A binder for the flavin reductase of Micromonosporaceae faced a mixed chemical surface. The site combined aliphatic and aromatic side chains on helices with loop backbone and several charged residues. The problem was to cover the nonpolar surface closely without leaving polar groups cut off from both water and a partner.

The target sequence was: MTAHVPVRPSWACAACAEDWPCDVRRAELAAEPRTSVMVFLAGHFGEAVGDLPAVPVGELYRRFLGGSSTAPARDNAKPWRRR

The starting design was a 75-residue minibinder: MSEERLKELVEEITEIIKKADKEEAEEIAEFALLTLISMIDRFKKEGDPELYKEAKKYYNEMKEKIAEELAKKAN

Here is the predicted structure of the unmutated complex.
């Protein structure tokens, strides 16, 4: 299977060219245990923080972890809201 | 990678932790520490000794900030 891995230093997906983690990679990770996904993404996030110094850390955090990768499907039309 | 960027990492993640509820803050904290551990290991193997020392310093700082913020949420 073509690997949906980041191309450094741009962090575009090698397979689909979208910002990594791409939608396909997110779906693959959703099938994995959460602790394994957390370790995996933390390592990549650390690399991205260094590779993309012009991108604010908070923005990268949301890109890697924001709302989507572990989210319950879609209570998230505007994510500031829980109830 | 620079010391300024490591400081930004700690500050930005601390702000996100402050705004999160307790459960989310615990997850973010774990992620932040795993990120810094990964950086320490990488800098040890590939980076220079100064970045290794700085990453360890900021790891300890992040641990202290996490402890403070989670304690506030428990009270």
């Amino acid at each position: 299977m073509t690997a949906h891995v980041p191309v450094r230093p741009s962090w575009a997906c090698a397979a689909c060219a979208e910002d990594w983690p791409c939608d396909v990679r997110r779906a693959e990770l959703a099938a994995e245990p959460r602790t394994s996904v957390m370790v995996f993404l933390a390592g990549h996030f650390g690399e991205a923080v260094g590779d993309l110094p012009a991108v604010p850390v908070g923005e990268l955090y949301r890109r890697f972890l924001g709302g989507s990768s572990t989210a319950p499907a879609r209570d998230n039309a505007k994510p500031w809201r829980r109830r | 990678m620079s010391e300024e960027r490591l400081k930004e990492l700690v500050e930005e993640i601390t702000e996100i932790i402050k705004k999160a509820d307790k459960e989310e803050a615990e997850e973010i904290a774990e992620f932040a520490l795993l990120t810094l551990i990964s950086m320490i290991d990488r800098f040890k193997k590939e980076g220079d000794p100064e970045l290794y020392k700085e990453a360890k310093k900021y790891y300890n700082e992040m641990k202290e900030k996490i402890a403070e913020e989670l304690a506030k949420k428990a009270n």

All structures and outcomes below were computed predictions, untested by experiment. Each trial made one replacement in the best binder so far, called the reference, and was judged against it.

## Trial 1: E8Q

Binder Glu8, in helix 1, lay against target Val57 and hydrogen-bonded to its backbone. With E8Q, recognition of the target was predicted to deteriorate sharply, and the starting design remained the reference. Glutamine made no lasting contact, and binder Met39 lost target Val49. The missing hydrogen bond may have mattered in this particular design, although the contacts hardly explained so large a penalty.

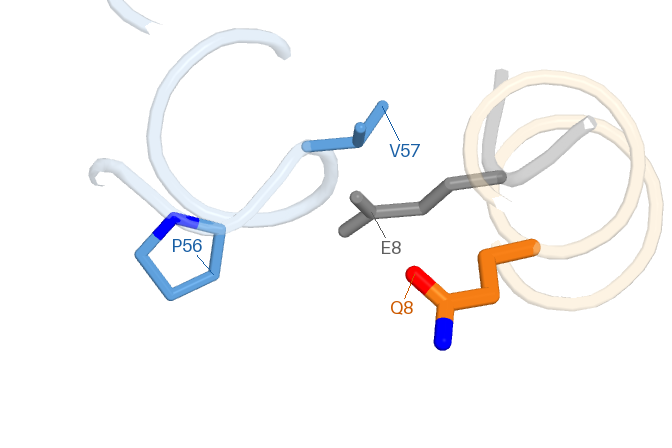
E8Q beside target Pro56 and Val57, with the old side chain in gray, the new one in orange and target residues in blue. In every panel, a dashed line is a polar contact in that particular model; the text counts only contacts that most of the models share.

## Trial 2: A29G

Binder Ala29, in helix 2, had no stable contact with the target. A29G was computed to be favorable for binding, and the variant became the reference. Glycine made no contact either, so any benefit of removing the methyl group was presumably indirect.

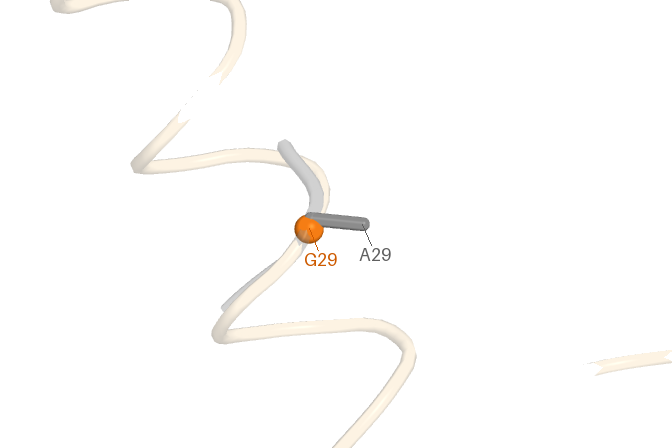
A29G, with no target residue near enough to draw.

## Trial 3: T35A

T35A shortened binder Thr35, which rested on target Phe45 from helix 2. The expectation was that this weakened binding, and threonine was kept. Alanine touched target Ala42 as well as Phe45, but a salt bridge between binder Glu30 and target Arg34 disappeared. Threonine probably filled the space better, despite having fewer neighbors.

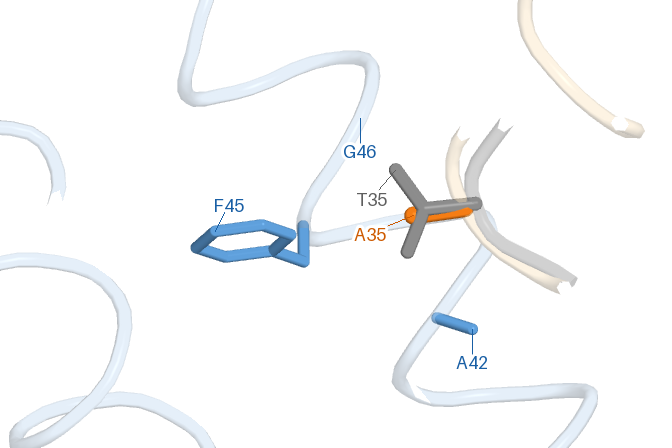
T35A with target Ala42, Phe45 and Gly46.

## Trial 4: I16M

Binder Ile16, in helix 1, leaned on target Tyr61. The I16M variant probably bound better, according to the prediction, and became the reference, carrying A29G with it. Methionine still met Tyr61, and binder Leu9 gained target Val49. Meanwhile, binder Glu8, Ile13 and Met39 lost their packing against target Val57, Tyr61 and Val49, respectively. A longer, more flexible side chain may have let the helix settle differently while still reaching the ring.

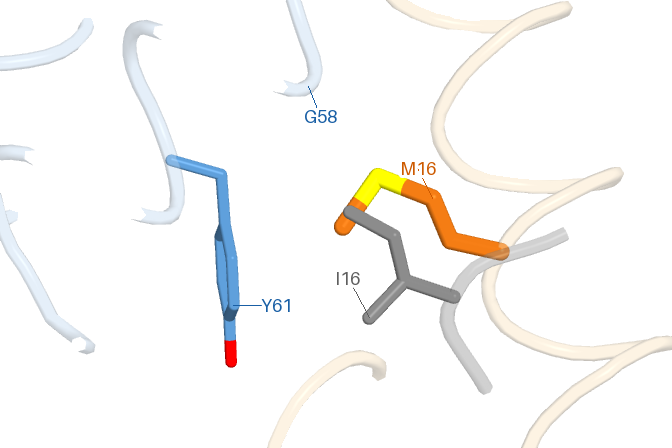
I16M with target Gly58 and Tyr61.

## Trial 5: M1I

Met1, in the binder's N-terminal loop, covered target Val49 and Gly50. Once M1I was made, modelled recognition deteriorated, so the reference stood. Isoleucine retained only Gly50, suggesting that the shorter, branched side chain lacked the reach to span both.

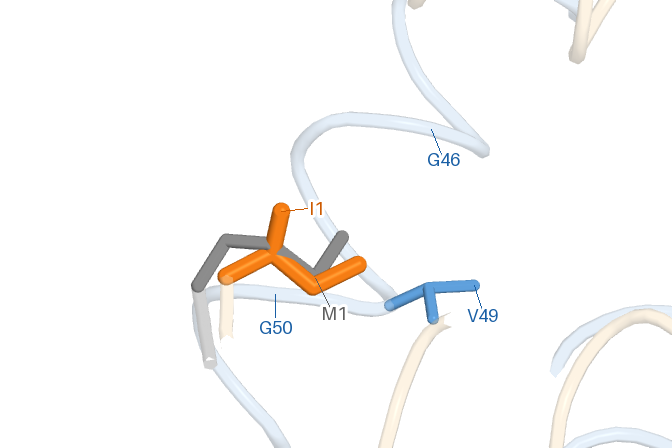
M1I near target Gly46, Val49 and Gly50.

## Trial 6: E27Q

Binder Glu27, in helix 2, formed salt bridges with target Lys78 and Arg81. E27Q was predicted to be neutral for binding and was not adopted. Glutamine instead hydrogen-bonded to target Tyr61 and touched Leu65. These contacts may have offset the lost ion pairs, which often contribute little when exposed to water.

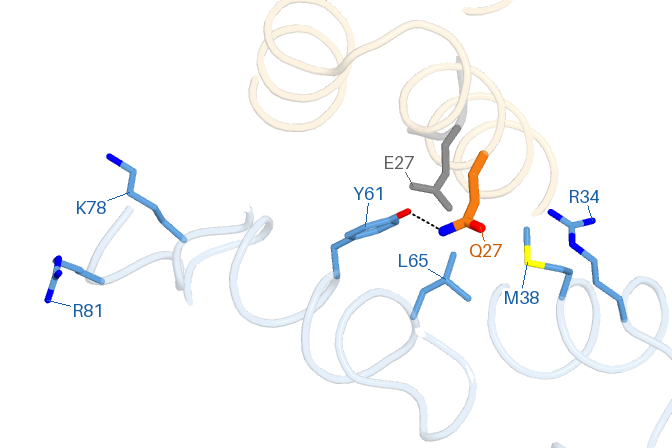
E27Q among target residues including Tyr61, Leu65, Lys78 and Arg81.

## Trial 7: F31T

F31T replaced binder Phe31, whose ring projected from helix 2 among target Met38, Leu41, Ala42, Phe45, Tyr61 and Leu65. The prediction was that this greatly weakened binding, and it was discarded. Threonine reached only Leu65, and the binder shifted. Its Glu12 gained a salt bridge to target Arg62, while its Arg5 lost a hydrogen bond to target Pro53. A small, partly polar side chain apparently could not fill this hydrophobic pocket.

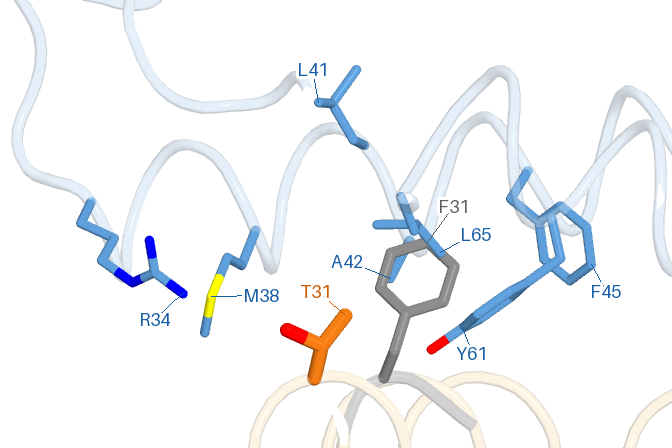
F31T with target Met38, Leu41, Ala42, Phe45, Tyr61 and Leu65.

## Trial 8: L9P

Binder Leu9, in helix 1, nestled against target Phe45, Val49 and Val57. The L9P variant was expected to bind far worse and was set aside. It could not be placed on the target with confidence, leaving its contacts unknown. Proline lacks the backbone NH that a helix uses for hydrogen bonding, so it probably disturbed the helix as well as removing leucine's nonpolar bulk.

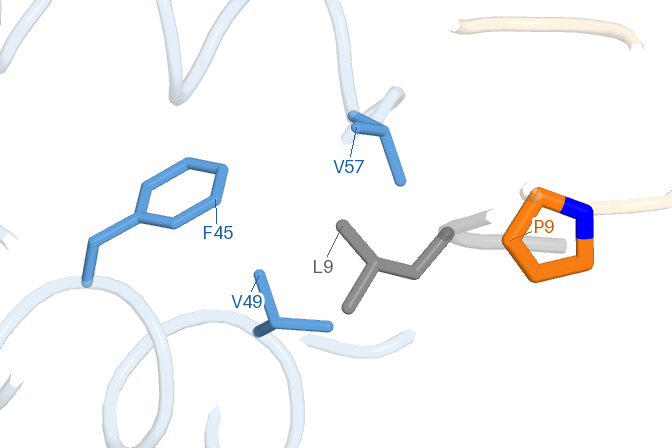
L9P superimposed on the reference pose, with target Phe45, Val49 and Val57.

## Trial 9: I28V

Binder Ile28 met target Tyr61 from helix 2. With I28V, computed recognition continued essentially unaltered, and isoleucine stayed. Valine preserved the contact, although binder Glu27 lost its salt bridge to target Arg81. A slightly smaller hydrocarbon seemed sufficient against the ring.

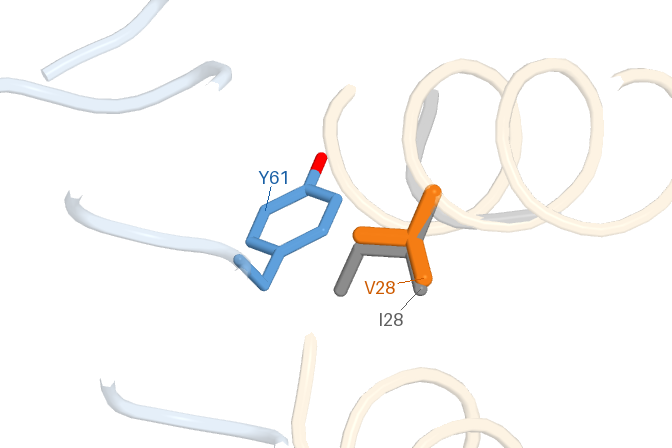
I28V beside target Tyr61.

## Trial 10: E8K

In the current reference, binder Glu8 only grazed target Val57. The charge reversal E8K was modelled as neutral for binding and was not carried forward. Lysine likewise brushed Val57, and binder Glu12 gained a hydrogen bond to the backbone of target Gly58. E8Q had been tried when glutamate was more closely engaged, so the different outcomes may have reflected the different references.

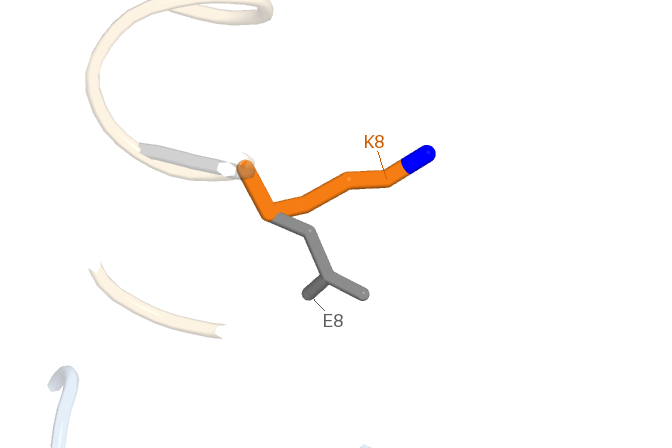
E8K, with no target residue within drawing distance.

## Trial 11: R42Y

R42Y replaced binder Arg42 in helix 2, which hydrogen-bonded to the backbone of target Gly46 and lay along Glu47. The calculation suggested that it weakened binding severely, and arginine was retained. Tyrosine found no steady partner, and binder Glu27 lost its salt bridge to target Arg81. A rigid, neutral ring probably could not imitate a flexible, positively charged hydrogen-bond donor beside an acidic residue.

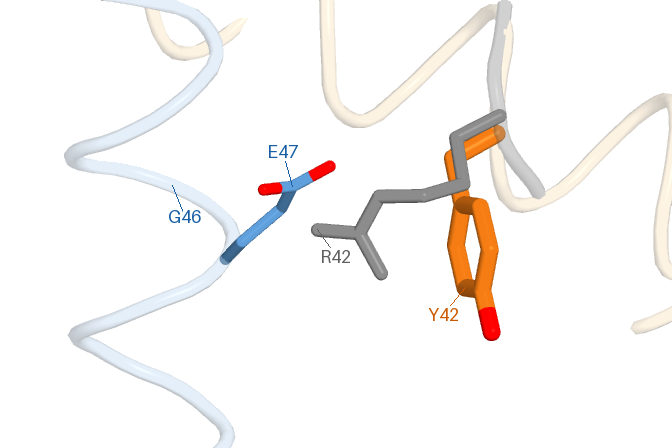
R42Y with target Gly46 and Glu47.

## Trial 12: F31Y

F31Y added a hydroxyl to binder Phe31, in the pocket that included target Leu41, Ala42 and Phe45. This variant probably bound far worse, as modelled, and the reference held. Tyrosine kept only target Met38 and Leu65, and the binder moved, its Leu9 trading target Val49 for Tyr61. The pocket seemingly offered the hydroxyl neither room nor a polar partner.

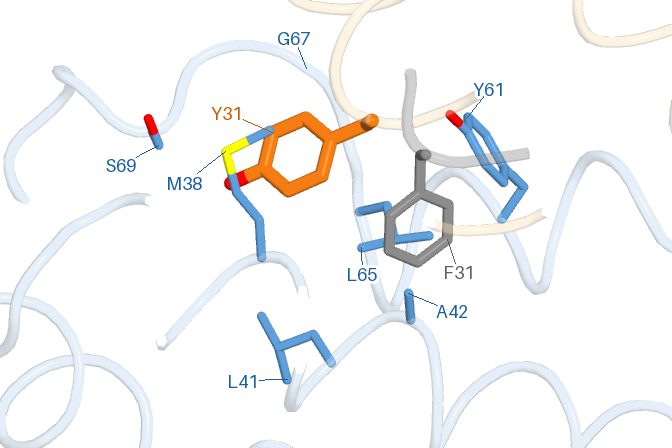
F31Y among target residues including Met38, Leu41, Ala42, Tyr61 and Leu65.

## Trial 13: T35E

Binder Thr35 still rested against target Phe45. When T35E was made, predicted recognition deteriorated greatly, and the replacement was dropped. No reliable arrangement of the complex emerged. Burying a long, charged side chain there was plausibly costly. Taken with T35A, this suggested a closely fitted space suited to a compact, uncharged residue larger than alanine.

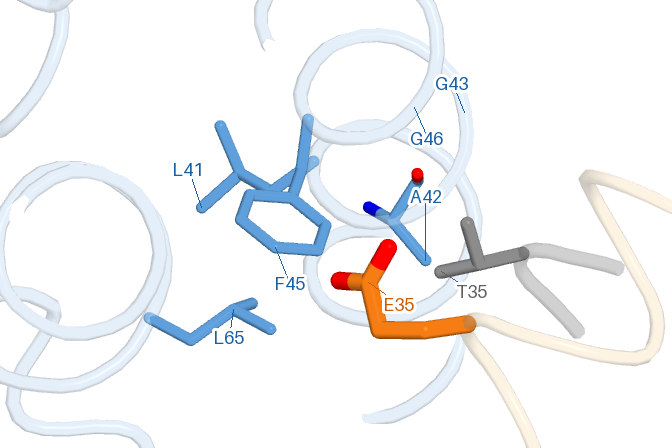
T35E near target residues including Ala42, Phe45 and Gly46.

## Trial 14: F31V

F31V exchanged the pocket-filling ring of binder Phe31 for a small, branched hydrocarbon. It was computed to be unfavorable for binding and was not kept. Valine touched only target Met38 and Leu65, while binder Glu27 and Arg42 lost their polar links to target Arg81 and Gly46, respectively. The penalty was milder than with threonine or tyrosine, suggesting that the pocket tolerated lost volume better than an added hydroxyl.

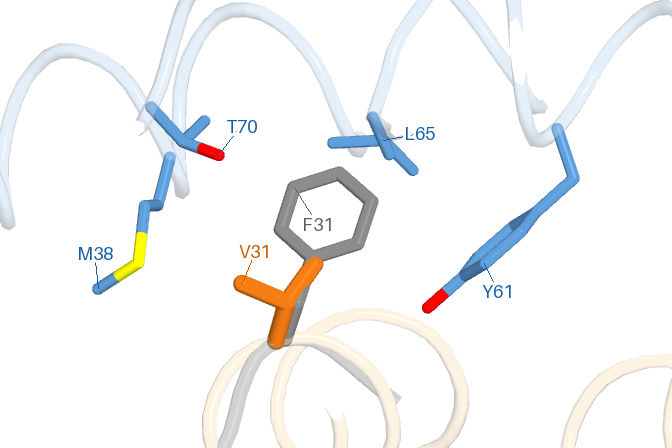
F31V with target Met38, Tyr61, Leu65 and Thr70, the reference binder overlaid on the new pose.

## Trial 15: M16V

M16V shortened binder Met16, which reached from helix 1 to target Tyr61. The expectation was that binding weakened greatly, so methionine remained. Valine had no persistent contact, and the binder shifted, its Glu24 forming a salt bridge with target Lys78. The order of methionine, isoleucine and valine implied that reach toward Tyr61 mattered here.

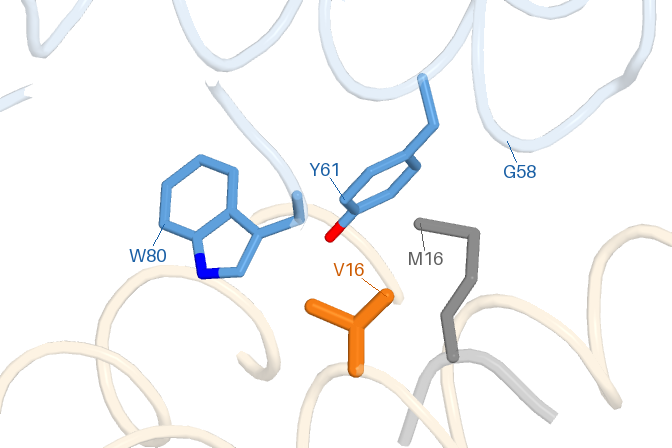
M16V with target Gly58, Tyr61 and Trp80.

## Trial 16: K45A

Binder Lys45, in helix 2, had no regular partner on the target. The K45A variant was predicted to bind about equally, leaving the reference unchanged. Alanine had no partner either, consistent with a position outside the interface.

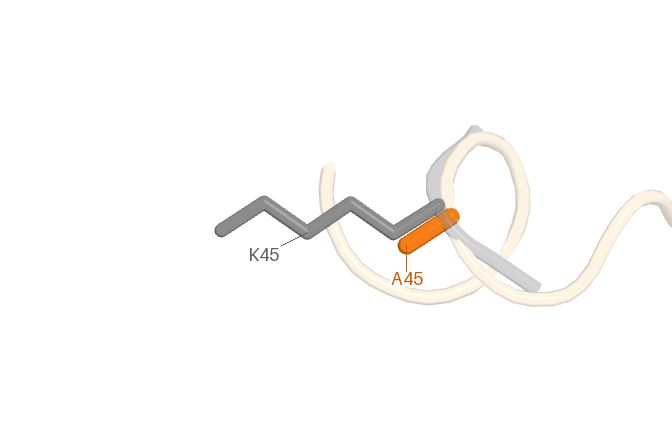
K45A, with no target residue close enough to show.

## Trial 17: I17L

Binder Ile17, in helix 1, made no sustained contact with the target. After I17L, recognition was expected to continue much as before, and isoleucine was kept. Leucine also stayed clear, although binder Glu12 came to touch target Gly58. Exchanging these nonpolar isomers probably disturbed little.

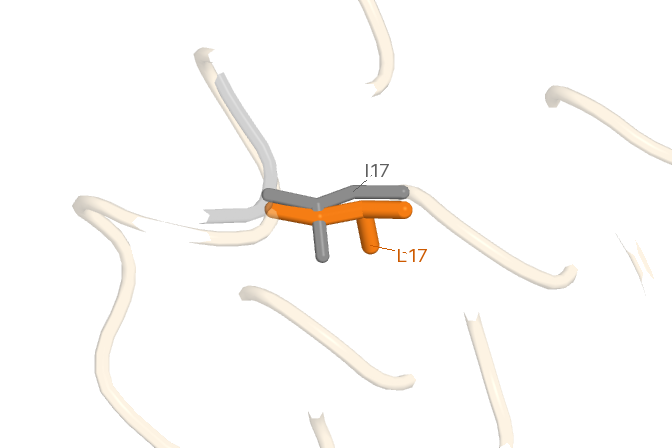
I17L, with no target residue in drawing range.

## Trial 18: R5M

Binder Arg5, in helix 1, hydrogen-bonded to the backbone of target Val49, Leu52, Pro53 and Val55. R5M was predicted to be unfavorable for binding and was rejected. Methionine merely skimmed target Val49 and Val57. The binder shifted, gaining some contacts along helix 1, but its Met1, Leu9 and Phe31 lost target Gly50, Val49 and Phe45, respectively. Arginine's guanidinium group probably fixed the binder's position through backbone carbonyls, to which methionine's side chain could donate no hydrogen bonds.

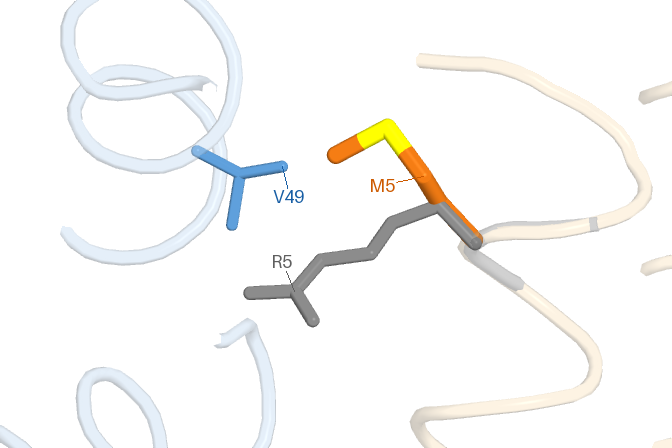
R5M beside target Val49, with the reference binder overlaid on the new pose.

## Trial 19: I28S

I28S put a small polar residue where binder Ile28 pressed on target Tyr61. The prediction was that it weakened binding greatly, and the reference stood. Serine both touched and hydrogen-bonded to Tyr61, while binder Glu8 and Ile13 regained packing against target Val57 and Tyr61, respectively. Since valine had been tolerated, the likely cause was a loss of nonpolar bulk that the hydrogen bond could not repay.

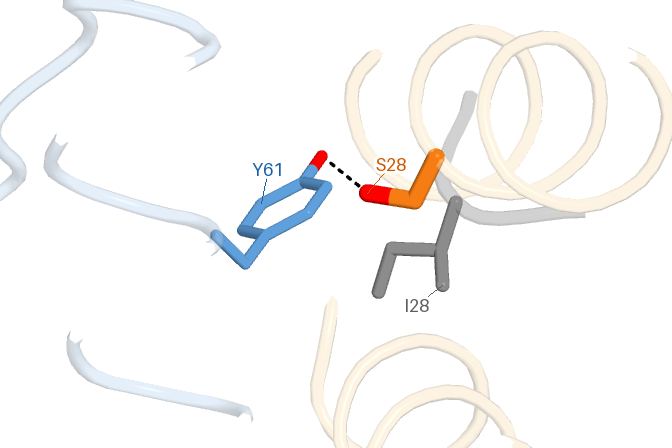
I28S beside target Tyr61.

## The final design and the target's preferences

The best design carried A29G and I16M. It was predicted to bind better than the start, with a confidently modelled interface.

Its sequence was: MSEERLKELVEEITEMIKKADKEEAEEIGEFALLTLISMIDRFKKEGDPELYKEAKKYYNEMKEKIAEELAKKAN

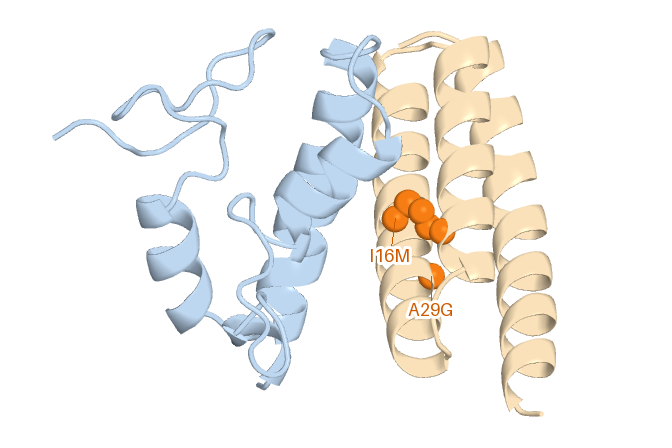
The final complex, with the target in pale blue, the binder in pale orange and side chains differing from the start as orange spheres.

The predictions favored a hydrophobic center bordered by hydrogen bonds to the target's backbone. Binder position 31 was best served by phenylalanine, in the pocket lined by target Met38, Leu41, Ala42, Phe45, Tyr61 and Leu65. Binder Leu9 and Thr35 covered target Phe45, while target Tyr61 was best met by methionine at binder position 16 and isoleucine or valine at 28. At the edges, binder Arg5 and Arg42 supplied long hydrogen-bond donors, and Met1 supplied nonpolar reach. Glycine was preferred to alanine at binder position 29 for reasons the contacts did not reveal, and positions 17, 27 and 45 tolerated the replacements tried. Position 8 accepted lysine in the later reference but not glutamine in the starting design.

The predictions disfavored shrinking or hydroxylating the binder's ring at 31, shortening 1 or 16, and removing either interface arginine, as well as proline at 9, serine at 28, and alanine or glutamate at 35. New polar contacts did not rescue variants that gave up the nonpolar fit.